The binder, an antibody Fv, covered a largely acidic patch of helix and loop on a YlxQ family RNA-binding protein from Staphylococcus.

Target sequence: MKQPLLNFLGLAMRAGKVKSGESVILTEIKKQRLYLVLIASDASENTIKTLTNKCKSYHIPYRLISNRYELGEAVGKEARVNIGITDQGFAKKLISMIDE

Starting design: VH: QVQLTESGPGLVAPSQSLSITCTVSGFSLTEWHVHWVRQPPGKGLEWLVVIEYKGSEYYNSALKSRLSISKDNSKSQVFLKMNSLQTDDTAMYYCARGHSMAYWGQGTTLTVSS VL: DIELTQSPATLSVTPGDSVSLSCRASQSVKNLLHWYQQKSHESPRLLIKYASRLNSGIPSRFSGSGSGTDFTLSINSVETEDFGMYFCQQDVNGEATFGGGTKLEIK

This is the structural model for those sequences.
């Protein structure tokens, strides 16, 4: 994962626009409070299937990127397998950076 | 500022036990892994043990029977215990933070000598 | 148990040379491979994390490449402060291991 992407994700975290934790993310998906779900590429097959299916059902964009340790680092934690973005502006910019 | 500081006894007799403490600041032990790594004089780095932020522990399999790790999250301290010390346990002992070990203490020297 | 084999054991160079240090894993460590520099009487210093990412504050003449089992640390135009020990490290399964190290010394 490129440093500018990590830095911008860190900015979203400091701005209070990030959620994490599978049960929290699934709840926020159902409530339509997320504009993007980031999933670590090294997450288990079951975790990926659960999150991607829920995102698809509720029409929320998702991206498989990086690994749990790089995602964790970006949000000031050791590891994270899932990160939800609660702000449309941050989500749009993150998607643009990922898809470049 | 992220800081780690090791403290220990300096000199211990063979067959005794080692107890050393890593005191951390600038981060929470509930959010980061902490490792212990040692280095005998003039030799390479040997990983000993990690305590994960969630409390899981993983040990160097060659030393597992002699090692234990614990932590006190409220005191920001990580504890390493090693039993049945021998002279070849003489080394610099470091604690380090994170999966990629971006932050290291200065180390504390242990000499095992009769 | 995952073994990391570093080669060469010693590399003698003149400042200005470009060099590559090898680290080979006995089984895949994916990209969970990190590189450290250690100078005499100092703690190890993280150079490269996750195979190819430069750690903050590390000069751009350092770079890392590889994935799976074969990894390389490259130094473009070695400077006098670069002499010392270099270690690779993995922890893909929770139990970490270090390679035996490569000594970079002045020719």
């Amino acid at each position: 994962m490129k440093q500018p992407l990590l830095n911008f994700l860190g900015l979203a975290m400091r701005a209070g626009k990030v959620k994490s934790g599978e049960s929290v993310i699934l709840t926020e998906i159902k409530k339509q409070r997320l504009y993007l779900v980031l999933i670590a590429s090294d997450a288990s097959e079951n975790t990926i299937k659960t999150l991607t299916n829920k995102c698809k059902s509720y029409h929320i964009p998702y991206r498989l990127i990086s690994n749990r340790y790089e995602l964790g680092e970006a949000v000031g934690k050791e590891a994270r397998v899932n990160i939800g973005i609660t702000d449309q502006g941050f989500a749009k910019k993150l998607i643009s950076m990922i898809d470049e | 500022q992220v800081q780690l500081t090791e403290s220990g006894p300096g000199l211990v007799a063979p067959s005794q036990s080692l107890s050393i403490t890593c005191t951390v600041s600038g981060f929470s032990l509930t959010e980061w892994h902490v490792h212990w790594v040692r280095q005998p004089p003039g030799k390479g780095l040997e990983w000993l043990v990690v305590i994960e932020y969630k409390g899981s522990e993983y040990y160097n399999s060659a030393l597992k029977s002699r090692l234990s790790i614990s932590k006190d999250n409220s005191k920001s301290q990580v504890f390493l215990k090693m039993n049945s010390l021998q002279t070849d346990d003489t080394a610099m002992y470091y604690c380090a933070r994170g999966h990629s070990m971006a932050y290291w203490g200065q180390g504390t020297t242990l000499t095992v000598s009769s | 148990d995952i073994e990391l084999t570093q080669s060469p054991a010693t590399l003698s160079v003149t400042p200005g040379d470009s060099v590559s240090l090898s680290c080979r894993a006995s089984q895949s460590v994916k990209n969970l491979l990190h590189w450290y520099q250690q100078k005499s009487h100092e703690s190890p210093r993280l150079l490269i994390k996750y195979a190819s990412r430069l750690n903050s504050g590390i000069p751009s003449r350092f770079s890392g490449s590889g994935s799976g089992t074969d990894f390389t640390l490259s130094i473009n135009s070695v400077e006098t402060e670069d002499f010392g020990m270099y270690f690779c490290q993995q922890d893909v399964n929770g139990e970490a291991t270090f390679g035996g190290g490569t000594k970079l010394e002045i020719k």

Numbering is sequential along each chain, and residues are labelled heavy, light or target. Every structure and outcome here was computed, and none was confirmed by experiment. Each design was built on, and compared with, the best so far, called the incumbent.

## Design 1: heavy E31K and H99N

Heavy E31 formed a salt bridge with target K77, while heavy H99 lay against target Y69 and hydrogen-bonded through its backbone to target E78. Scoring placed the pair below the incumbent. The complex could not be modelled reliably, though setting one lysine beside another may have been unfavorable.

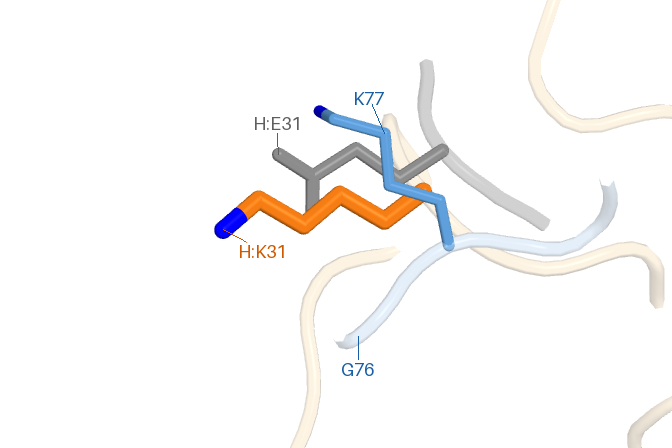
Heavy E31K near target G76 and K77, with the old side chain gray, the new one orange and target residues blue. Here and below, any dashes link polar atoms that lie close in one sampled model; the description keeps to bonds found in a majority of the models.

## Design 2: light K49V and Y50T

Light K49, a framework residue, paired with target E73, and light Y50 rested on target Y69 and E70. This variant was a weaker predicted binder than the incumbent. Its placement was uncertain, but it had given up both a complementary charge and a broad ring.

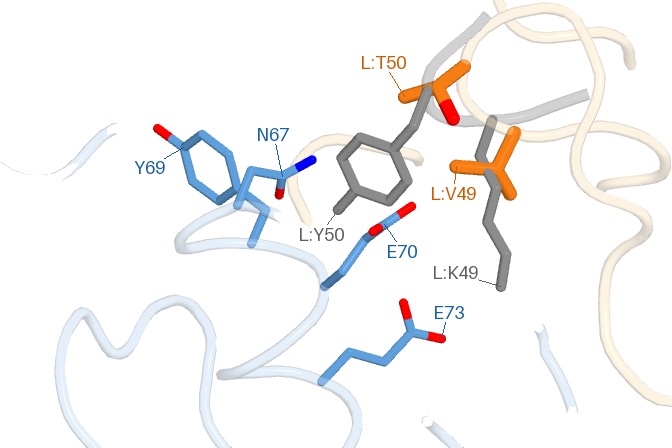
Light K49V and Y50T with target N67, Y69, E70 and E73.

## Design 3: light K49I and Y50A

The same salt-bridging lysine and packing tyrosine became isoleucine and alanine. The model suggested lower affinity than before. Again no dependable arrangement emerged, and the same two losses were the likely cause.

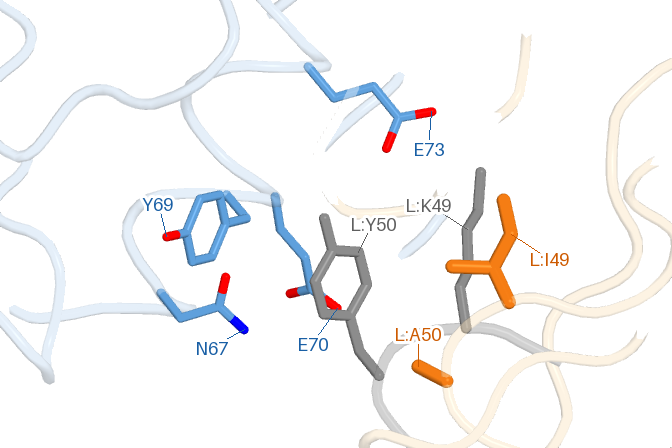
Light K49I and Y50A with target N67, Y69, E70 and E73.

## Design 4: heavy Y53F

Heavy Y53, in CDR-H2, leaned on target E78. The substitution scored level with the incumbent and was not kept. Phenylalanine made the same contact, suggesting that the hydroxyl added little.

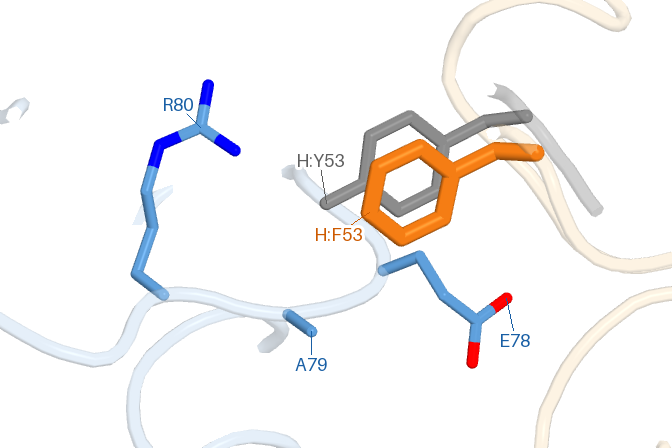
Heavy Y53F with target E78, A79 and R80.

## Design 5: heavy Y58H and light E95P

Neither heavy Y58 nor light E95 touched the target consistently. The variant was predicted to bind far more strongly and became the incumbent. The new residues made no lasting contact either, and light R53 lost its packing against target L6, so contacts did not explain the gain. Proline may have stiffened CDR-L3, or shedding a negative charge may have suited the acidic patch, but neither substitution was tested alone.

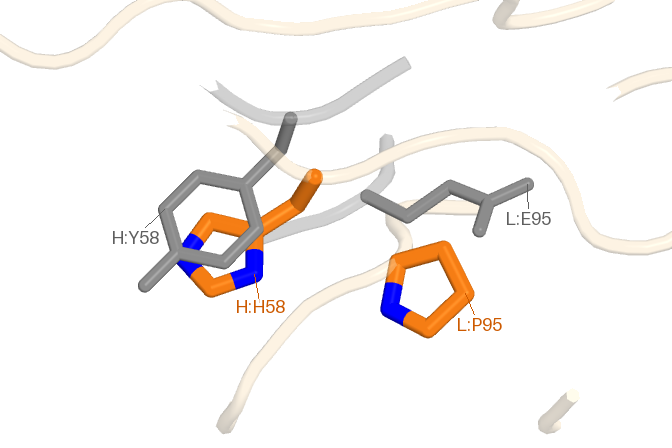
Heavy Y58H and light E95P, with no target residue close enough to draw.

## Design 6: light S52T and D91R

Light S52 in CDR-L2 and D91 in CDR-L3 both lacked regular contact with the target. The model suggested higher affinity, and both substitutions were carried forward. Light R91 only grazed target Y69 and T52 stayed clear, while light N31 gained a hydrogen bond to target E70. That bond or the more positive charge could have helped, though the credit could not be divided.

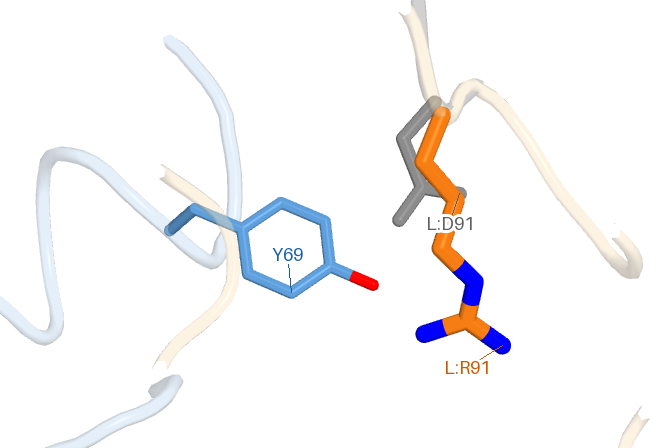
Light D91R with target Y69.

## Design 7: heavy H33N

Heavy H33, in CDR-H1, packed against target E78 and bonded to it through the backbone. Scoring placed H33N above the incumbent, which it replaced. Asparagine kept both contacts and added another hydrogen bond to target E78. Its compact amide probably suited the carboxylate better than the ring had.

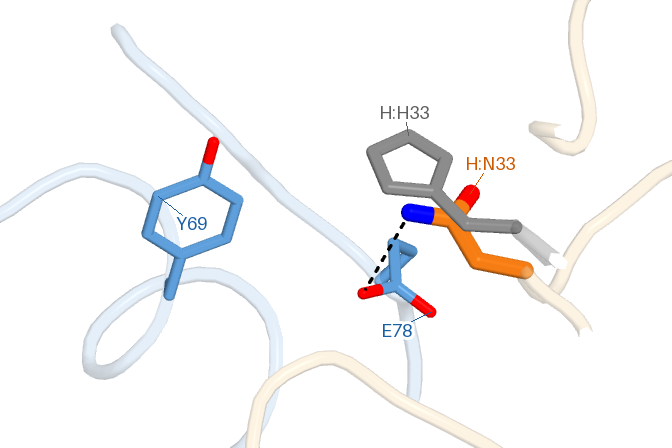
Heavy H33N with target Y69 and E78.

## Design 8: heavy G98K and H99F

In CDR-H3, heavy G98 just brushed target E78, while H99 contacted target Y69 and E78. This variant was a much weaker predicted binder. Lysine gained a salt bridge to target E73 and phenylalanine preserved the histidine's contacts, so lost contacts were not the explanation. The loop may have needed glycine's small size or flexibility.

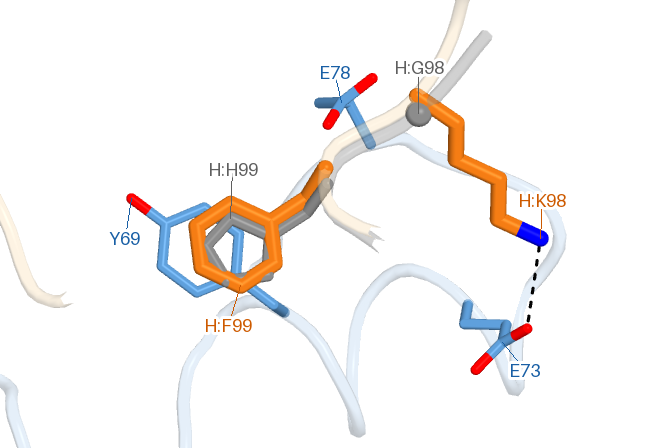
Heavy G98K and H99F with target Y69, E73 and E78.

## Design 9: light L32A and Y50R

Light L32 and Y50 both packed against target Y69, with Y50 also covering target E70. Modelled affinity fell sharply. Arginine formed salt bridges with target E70 and E73, but neither new residue held target Y69. Light N31 also lost its bonds to target N67 and E70, and light R53 its since-recovered contact with target L6. Added charge apparently could not replace that packing and bonding.

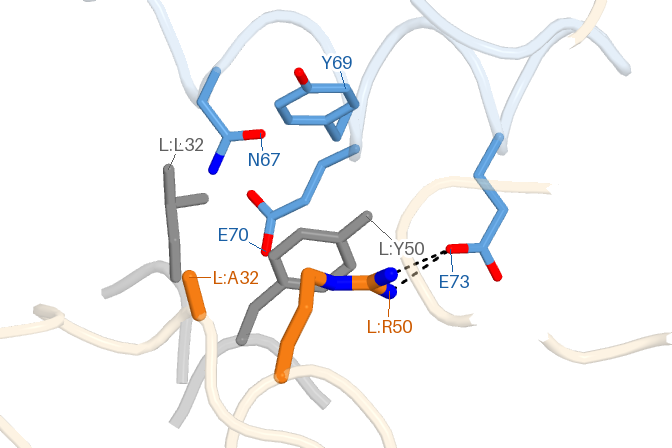
Light L32A and Y50R with target N67, Y69, E70 and E73.

## Design 10: heavy H99M and light R53W

Heavy H99 contacted target Y69 and E78. Light R53 hydrogen-bonded to target Q3, lay against L6 and formed salt bridges with E70 and E73. The pair scored below the incumbent.

Methionine kept the histidine's contacts, while tryptophan spread across target Q3, L6, E70, E73 and A74 and bonded to N7. Heavy S100 and light Y50 gained hydrogen bonds to target E73, and Y50 another to the target Y69 backbone. The lost salt bridges may have outweighed all this, although methionine could share responsibility.

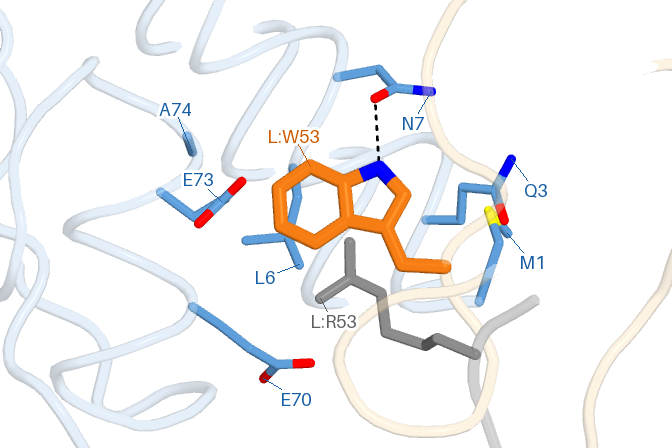
Light R53W with target M1, Q3, L6, N7, E70, E73 and A74.

## Design 11: light K49L and R53G

Light K49 and R53 both paired with target E73, and R53 also reached target Q3, L6 and E70. The variant was expected to bind more weakly than the incumbent. Leucine still packed against target E73, but glycine only skimmed target Q3. Heavy S100 and light Y50 gained the same bonds as in design 10, which again seemed a poor exchange for salt bridges.

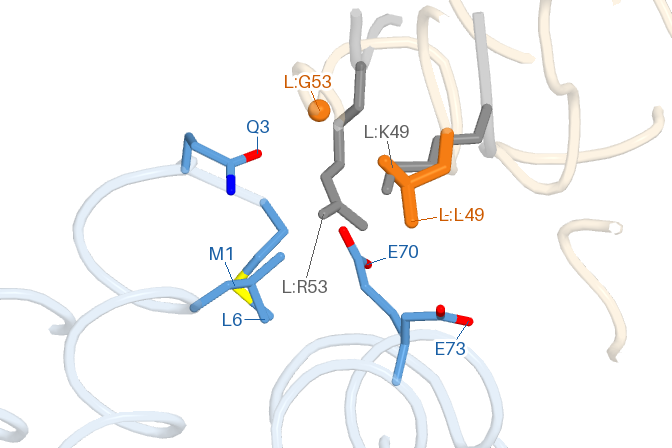
Light K49L and R53G with target M1, Q3, L6, E70 and E73.

## Design 12: heavy Y53F and G98R

Heavy Y53 rested on target E78, which heavy G98 touched only lightly. The model suggested reduced affinity. Phenylalanine kept its contact, and arginine reached target E73 without forming a salt bridge. Since Y53F alone had been neutral, G98R was the likelier cause, consistent with a long side chain disturbing CDR-H3.

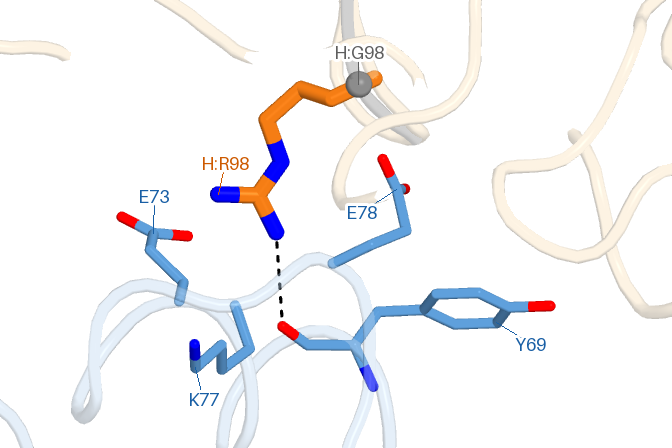
Heavy G98R with target Y69, E73, K77 and E78.

## Design 13: light V92H

Light V92, in CDR-L3, made glancing contact with target Y69. V92H scored level with the incumbent and was set aside. Histidine had no persistent contact, so the original one probably mattered little.

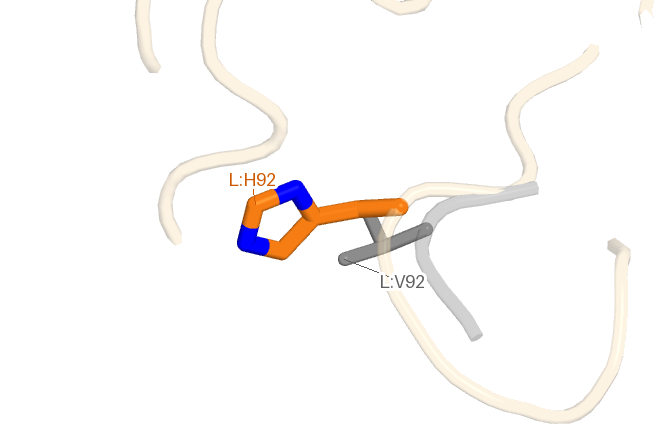
Light V92H, with no target residue within drawing range.

## Design 14: light K30R

Light K30, in CDR-L1, only just reached target D42. The variant was an equivalent predicted binder and was not adopted. Arginine formed a salt bridge with target D42, perhaps too exposed to solvent to add much.

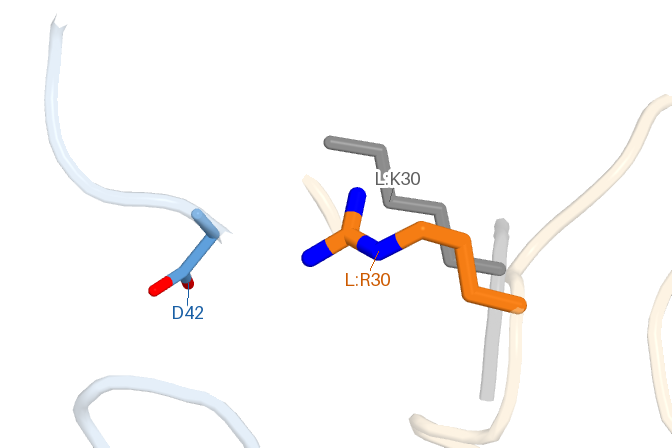
Light K30R with target D42.

## Design 15: heavy Y53F

Heavy Y53 still lay against target E78 when this substitution was tried alone on the current incumbent. Modelled affinity stayed about where it was, and tyrosine was retained. Phenylalanine packed equivalently, again suggesting a dispensable hydroxyl.

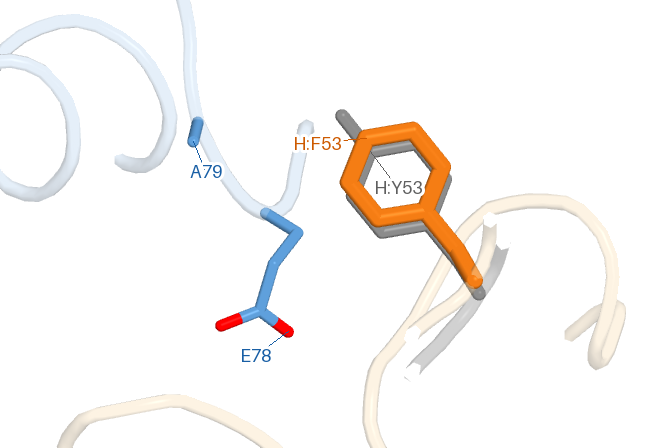
Heavy Y53F with target E78 and A79.

## The resulting design

Design 7 was the best overall, with a confidently modelled interface and far stronger predicted binding than the start. It carried heavy H33N and Y58H with light S52T, D91R and E95P.

Final design: VH: QVQLTESGPGLVAPSQSLSITCTVSGFSLTEWNVHWVRQPPGKGLEWLVVIEYKGSEHYNSALKSRLSISKDNSKSQVFLKMNSLQTDDTAMYYCARGHSMAYWGQGTTLTVSS VL: DIELTQSPATLSVTPGDSVSLSCRASQSVKNLLHWYQQKSHESPRLLIKYATRLNSGIPSRFSGSGSGTDFTLSINSVETEDFGMYFCQQRVNGPATFGGGTKLEIK

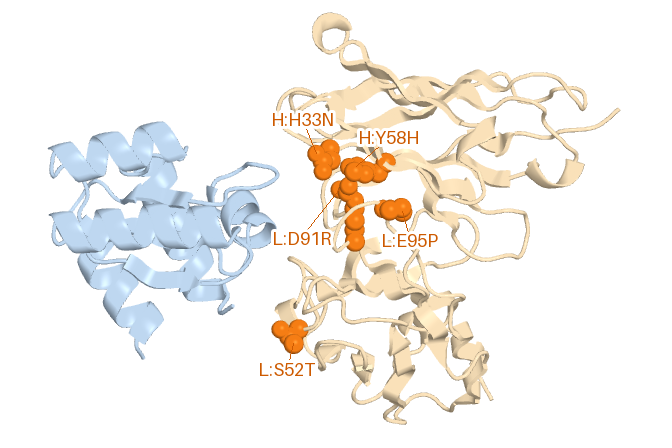
The final complex, with the target pale blue, the binder pale orange and side chains that differ from the start as orange spheres.

## What the predictions favored

On the target's helical surface, the predictions favored positive charges at light 49 and 53 facing target E70 and E73. They also favored leucine at light 32 and tyrosine at light 50 against target Y69, alongside light N31 bonding to target N67 and E70.

On the target's G76–E78 loop, they favored asparagine at heavy 33 and accepted either tyrosine or phenylalanine at heavy 53. Heavy W32 packed across this loop but was never varied, and heavy E31 paired with target K77. Away from the main contacts, heavy H58 with light P95, and light T52 with R91, were best kept as pairs.

The predictions argued against long basic side chains at heavy 98, removing the charges at light 49 and 53, or stripping the packing around target Y69. Every design replacing heavy E31 or H99 also fared worse, though always with a second substitution present. Extra salt bridges or broader contact did not by themselves ensure better predicted binding.